Tuning a minibinder against HPr

The starting design is a 77-residue minibinder that rests two helices and the loop between them against a mostly helical face of the phosphocarrier protein HPr.

Target sequence: MKKQFTIQNPFGLQPSPVRHITHMAKAYPLRVSLEIEGKRYDAKSLVQLLSAEAKFGDIVTVSAEEGAAAAEVVDAIGSLLTKVGPSGPAG

Starting binder: LSYTRVIIIDKRGKEWVIDVFSDGVVISKDLSPKQKRTMAAIVNFFSEEEAKELIKDFMEYFLGSPAASVRLTRYPQ

Computed backbone of the complex, before any changes:
């Protein structure tokens, strides 16, 4: 299962959005990854997601291994990536 | 200006000392700019308990140097 999303938070993936994404991904037993500019990151790893330094307007491909909840987790993470809000620099 | 000193002993016995300032500046001997920014995010935006676990992941993922111990000391105390 794969879907693309564009980051809509003007501050990008700061620690707070990254914490929410990893929390969501860890709730599912499936492997989940983000691909940004040809690099792949484990969606369950805070360190990997922080290191991506994804910015407003970056296109993120969210993928999950096949399973009953694959579409659910991809859509849930996509919703977190496209969330628009006053999160501030910290996230 | 406050800072946190991170002291890591890896499993081979090497000591790593990384100073992380509250404004995001990082003083370290061997970290790349991206690694410094990642370390600053870990130290400045997570609790000490969470940061220690994330620093262990950092050591493995970026440096291939599993940590034996991680200590954080905040200054001024």
């Amino acid at each position: 299962m794969k879907k693309q999303f564009t980051i809509q938070n003007p501050f990008g993936l700061q620690p707070s959005p990254v914490r929410h994404i990893t929390h969501m991904a860890k709730a599912y037993p499936l492997r989940v990854s983000l691909e940004i500019e040809g690099k792949r990151y484990d969606a369950k790893s805070l360190v990997q997601l922080l290191s991506a330094e994804a910015k407003f307007g970056d296109i993120v491909t969210v993928s999950a291994e096949e399973g009953a909840a694959a579409a659910e987790v991809v859509d849930a993470i996509g919703s977190l990536l496209t969330k628009v809000g006053p999160s501030g620099p910290a996230g | 200006l406050s800072y946190t000193r991170v002291i890591i002993i890896d499993k081979r016995g090497k000591e790593w000392v990384i100073d992380v300032f509250s404004d995001g500046v990082v003083i370290s001997k061997d970290l790349s700019p991206k690694q410094k920014r990642t370390m600053a995010a870990i130290v400045n935006f997570f609790s000490e308990e969470e940061a220690k676990e994330l620093i262990k992941d950092f050591m493995e993922y970026f440096l291939g140097s599993p940590a034996a111990s991680v200590r954080l000391t905040r200054y001024p105390q």

The binder's loop residue F46 lies against target P15, R19 and L46, while its helices cover target V47 and L50. Salt bridges join binder R37 to target E53 and binder E50 to target R19. All structures and binding effects here come from computation, with nothing measured experimentally. Each variant is made from, and compared with, the best design so far, called the parent.

What does R to A at position 37, in the first helix, do? It is predicted to weaken binding. Alanine gives up the salt bridge to target E53, and although binder K34 forms one instead, that apparently does not compensate.

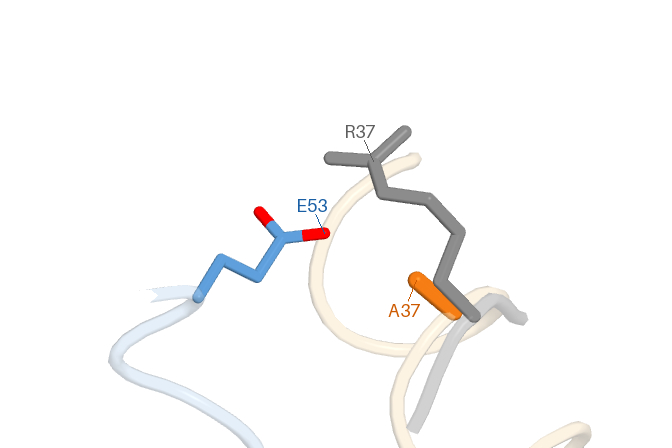
R to A at position 37 beside target E53, with the old side chain gray, the new one orange and the target blue. The close-ups each come from a single predicted structure, whose polar contacts are dashed; the discussion ignores those that don't recur across predictions.

What about A to E at position 41, F to L at 45 and F to Y at 62 together? The modelled interaction gets much weaker. In the first helix, position 41 nearly loses target L50 and 45 loses target A90; in the second, 62 loses target V47. Reduced nonpolar contact may be responsible, but no mutation can be singled out.

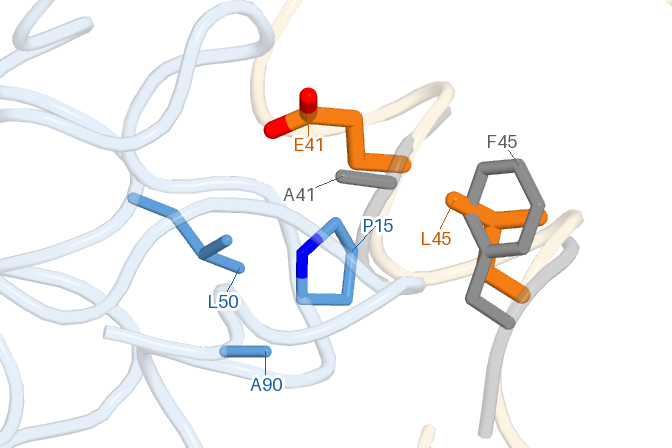
A to E at position 41 and F to L at 45, with target P15, L50 and A90.

How does Y to A at position 61, in the second helix, fare? This variant is predicted to bind more weakly. The tyrosine leans against target Q48, which alanine seems too short to reach.

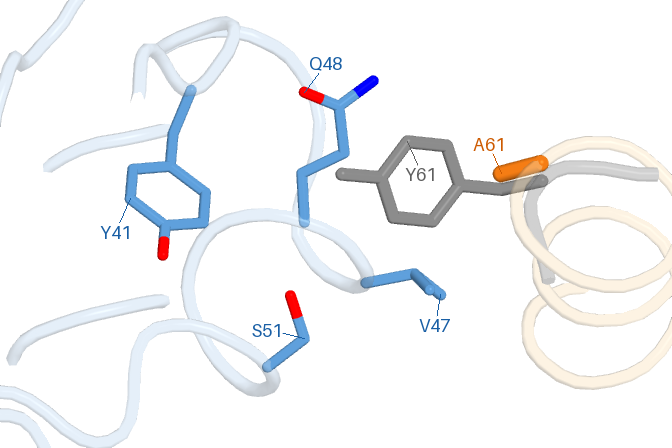
Y to A at position 61, with target Y41, V47, Q48 and S51.

What follows from F to Q at position 46, in the loop? Predicted binding weakens sharply. Glutamine hydrogen-bonds to target R19 but loses the ring's contacts with target P15 and L46, and binder D57 leaves target V47. A polar amide appears a poor substitute on this largely hydrophobic patch.

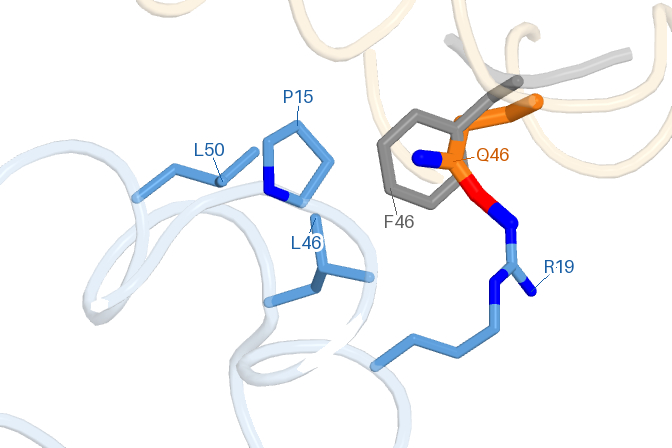
F to Q at position 46, with target P15, R19, L46 and L50.

What if I to L at position 42, F to N at 45 and Y to F at 75 are combined? The modelled interaction gets stronger, and this becomes the parent. In the first helix, L42 settles against target V47, which isoleucine only grazed, while N45 keeps target P15 but loses A90. Position 75, on a strand, makes no lasting target contact. Binder K34 gains a hydrogen bond to the backbone of target S51, and binder A41 eases off target L50. The credit belongs to the set.

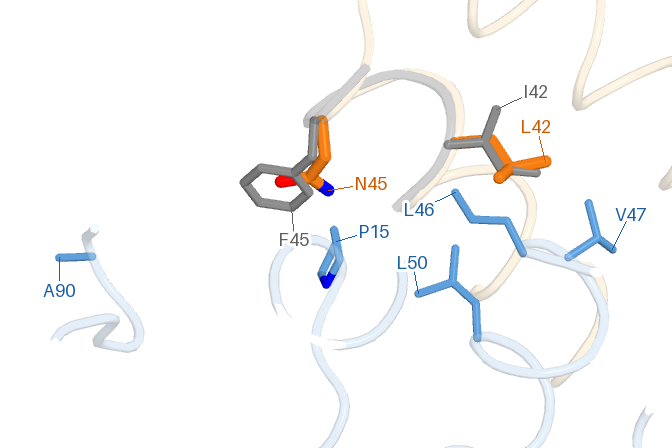
I to L at position 42 and F to N at 45, with target P15, V47 and A90.

Does P to D at position 33 matter? Predicted binding is essentially unchanged, so proline stays. Neither residue engages the target from this spot in the first helix.

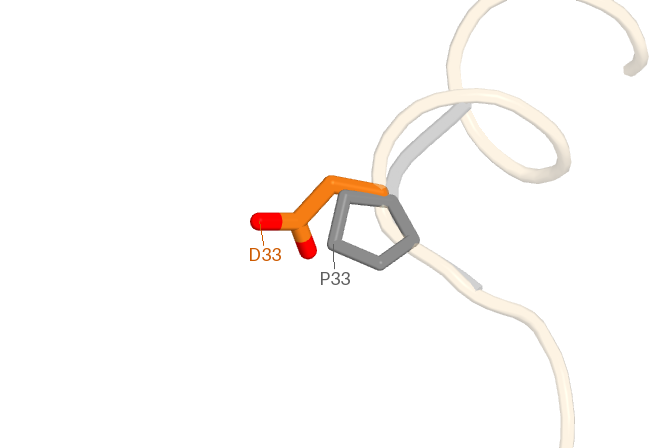
P to D at position 33, with no target residue close enough to draw.

What does A to L at position 41 do? It is predicted to strengthen binding and is carried forward. Alanine only brushes target L50, whereas leucine reaches both L50 and P15, probably filling a hydrophobic gap.

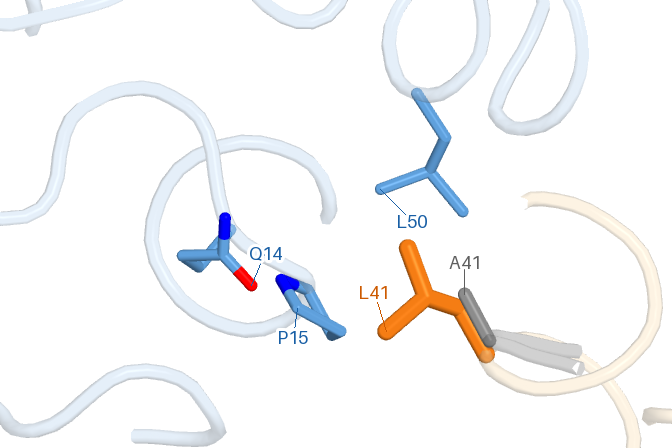
A to L at position 41, with target Q14, P15 and L50.

How about N to R at position 45, F to Q at 46 and F to I at 58? The variant is predicted to bind far more weakly. In the parent these positions cover target P15, R19, L46 and V47, but the variant cannot be placed reliably, so its contacts are unknown. Glutamine at 46 was costly alone and plausibly contributes.

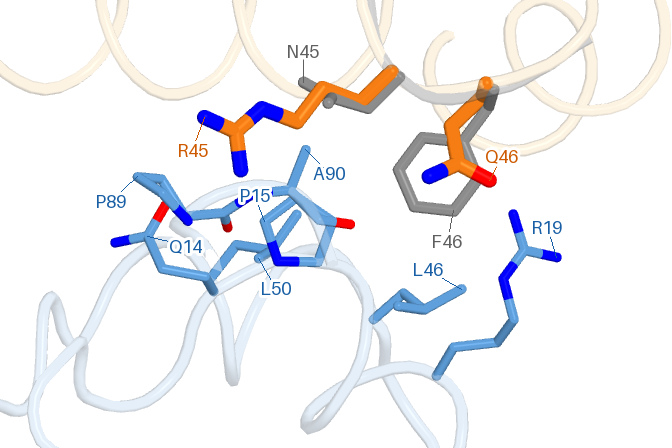
N to R at position 45 and F to Q at 46, laid onto the parent's pose near target P15, R19 and L46.

And L to F at position 41? The modelled interaction gets much weaker. The ring keeps target P15 and L50 and adds L46, so the contacts alone do not explain the drop. Since leucine also beats alanine, the site may suit a medium-sized, flexible side chain.

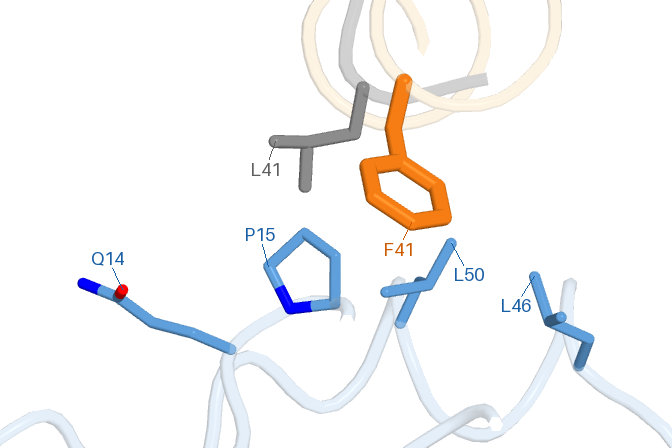
L to F at position 41, with target Q14, P15, L46 and L50.

What comes of L to A at position 54, in the second helix? Predicted binding holds level, and the parent stays. Alanine largely withdraws from target L46 and V47, but other contacts may compensate: binder L42 and F46 reach target L50, and the backbone of binder N45 hydrogen-bonds to target R19.

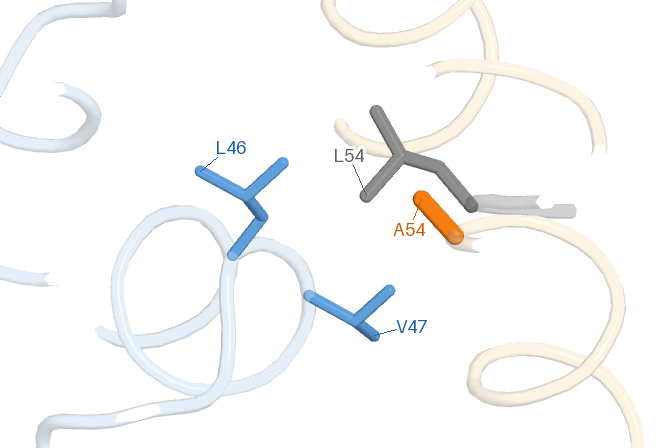
L to A at position 54, with target L46 and V47.

Does E to D at position 53 of the binder change anything? The modelled interaction stays about the same, so the mutation is dropped. Neither acid has a lasting target contact from this second-helix site.

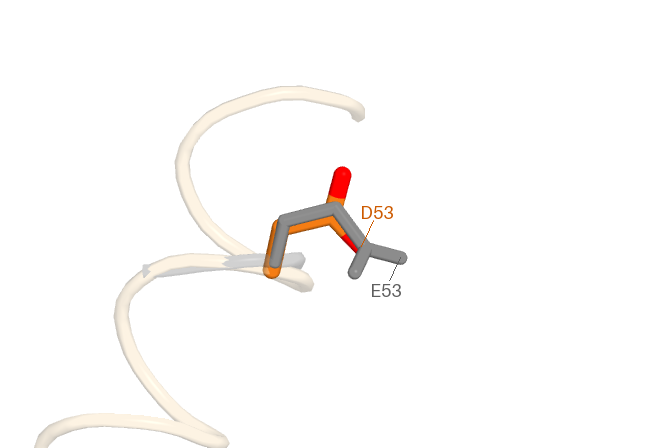
E to D at binder position 53, with no target residue close enough to draw.

What happens with L to E at position 41, D to K at 57 and Y to Q at 61? Together they are predicted to weaken binding greatly. The parent's residues touch target P15, L50, V47 and Q48, while the variant's placement is too uncertain to interpret. A charge at the hydrophobic position 41 is one suspect, though it is never tested alone.

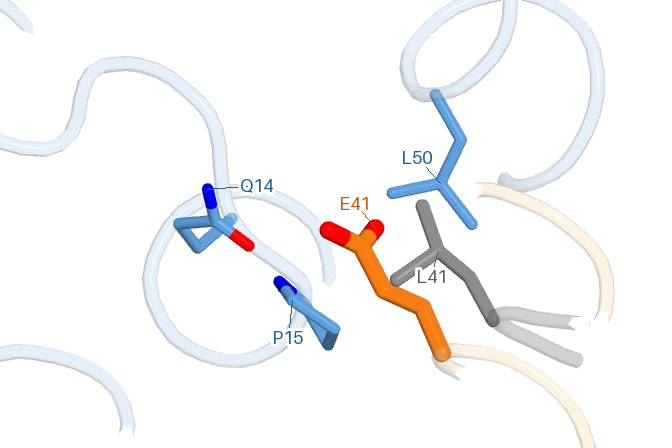
L to E at position 41, with target Q14, P15 and L50.

How does K to N at position 34, in the first helix, fare? Predicted binding is much the same, and lysine stays. Asparagine keeps the hydrogen bond to the backbone of target S51 and forms another with target E53, which lysine rests against. Either polar residue seems to serve.

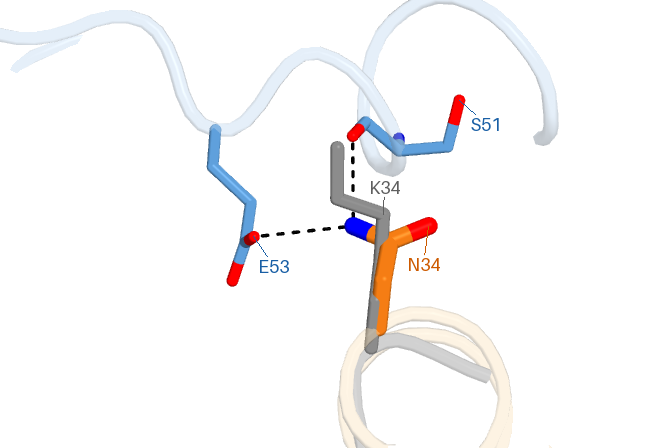
K to N at position 34, with target S51 and E53.

What about Y to W at position 61? It is predicted to bind about as tightly and is not adopted. Tryptophan keeps target Q48 and adds target Y41 and S51, but binder F62 loses target V47, perhaps offsetting the gain.

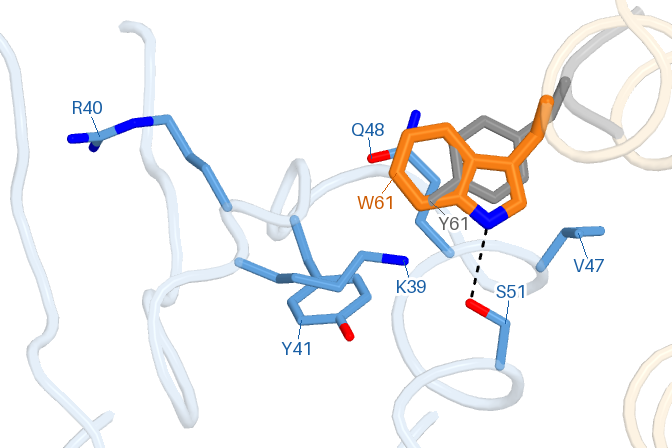
Y to W at position 61, with target Y41, V47, Q48 and S51.

And Y to T at position 61? The modelled interaction gets weaker, although threonine still touches target Q48. Taken with alanine and tryptophan, this suggests that a broad aromatic surface matters more than simply making contact.

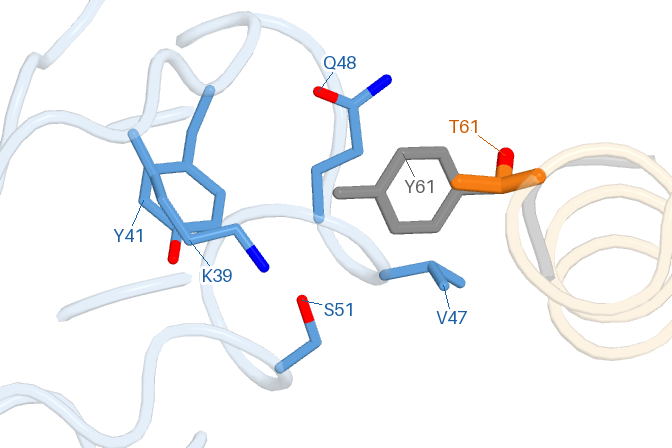
Y to T at position 61, with target Y41, V47, Q48 and S51.

What does L to F at position 63, in the second helix, do? The variant is predicted to bind more tightly and becomes the parent. The contacts offer no explanation: neither residue steadily touches the target, binder K34 loses its hydrogen bond to target S51, and binder F62 leaves target V47.

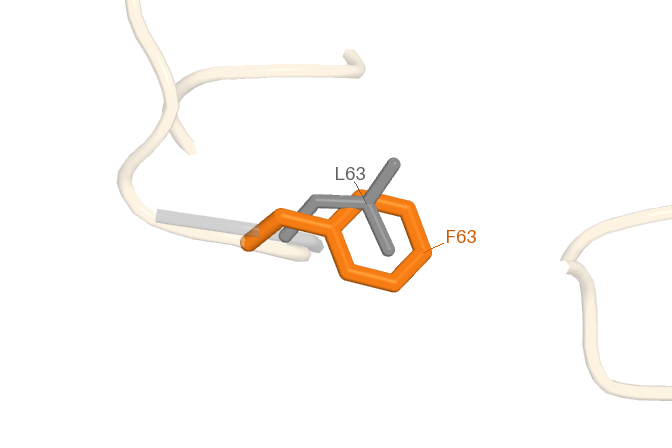
L to F at position 63, with no target residue close enough to draw.

What follows from R to E at position 37? It is predicted to weaken binding. The salt bridge with target E53 gives way to neighbouring negative charges. Like the alanine result, this points to a preference for positive charge here.

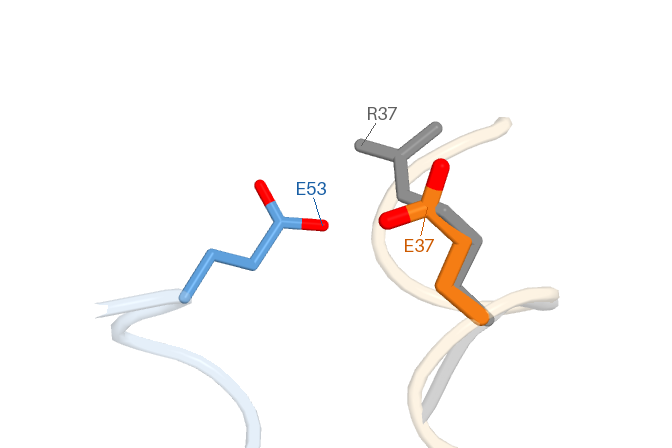
R to E at position 37, with target E53.

How about T to I at position 38, in the first helix? Predicted binding hardly moves, so threonine stays. Isoleucine sits more closely against target L50 and S51, and binder K34 regains its hydrogen bond to that serine, yet these added contacts bring no clear benefit.

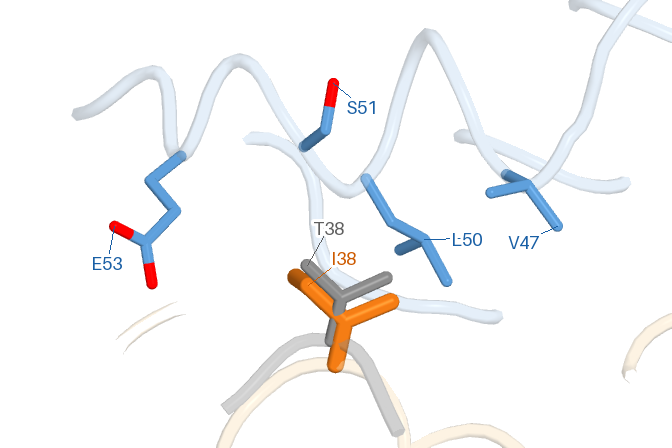
T to I at position 38, with target V47, L50, S51 and E53.

The best design carries A to L at position 41, I to L at 42, F to N at 45, L to F at 63 and Y to F at 75. It is predicted to bind far more tightly than the start, with a confidently modelled interface.

Final binder: LSYTRVIIIDKRGKEWVIDVFSDGVVISKDLSPKQKRTMALLVNNFSEEEAKELIKDFMEYFFGSPAASVRLTRFPQ

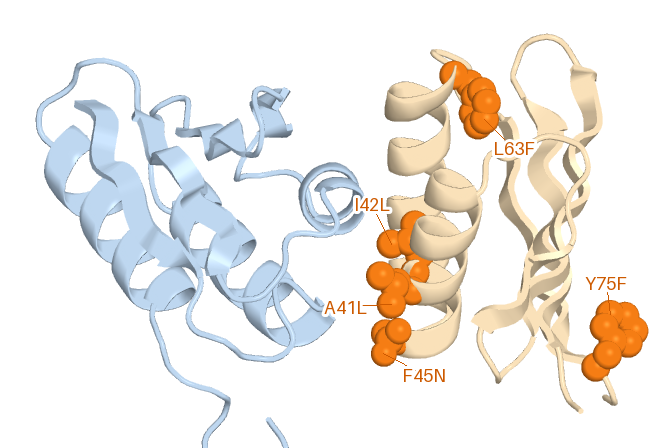
The final complex, with the target pale blue, the binder pale orange and side chains that differ from the start as orange spheres.

The predictions favor a binder that covers target P15, L46, V47 and L50 with well-fitted hydrophobic side chains, above all phenylalanine at 46 and leucine at 41. Binder L42, L54 and F58 extend that cover, though 54 tolerates alanine. Around it, they favor an aromatic residue at 61 against target Q48 and arginine at 37 opposite target E53. The salt bridge from binder E50 to target R19 persists but is untested, and phenylalanine at 63 helps without steady target contact.

The predictions argue against glutamine at 46, alanine or threonine at 61, alanine or glutamate at 37, and phenylalanine at 41, with glutamate at 41 also suspect. On this surface, the size and chemistry of each side chain appear to matter more than how many target residues it touches.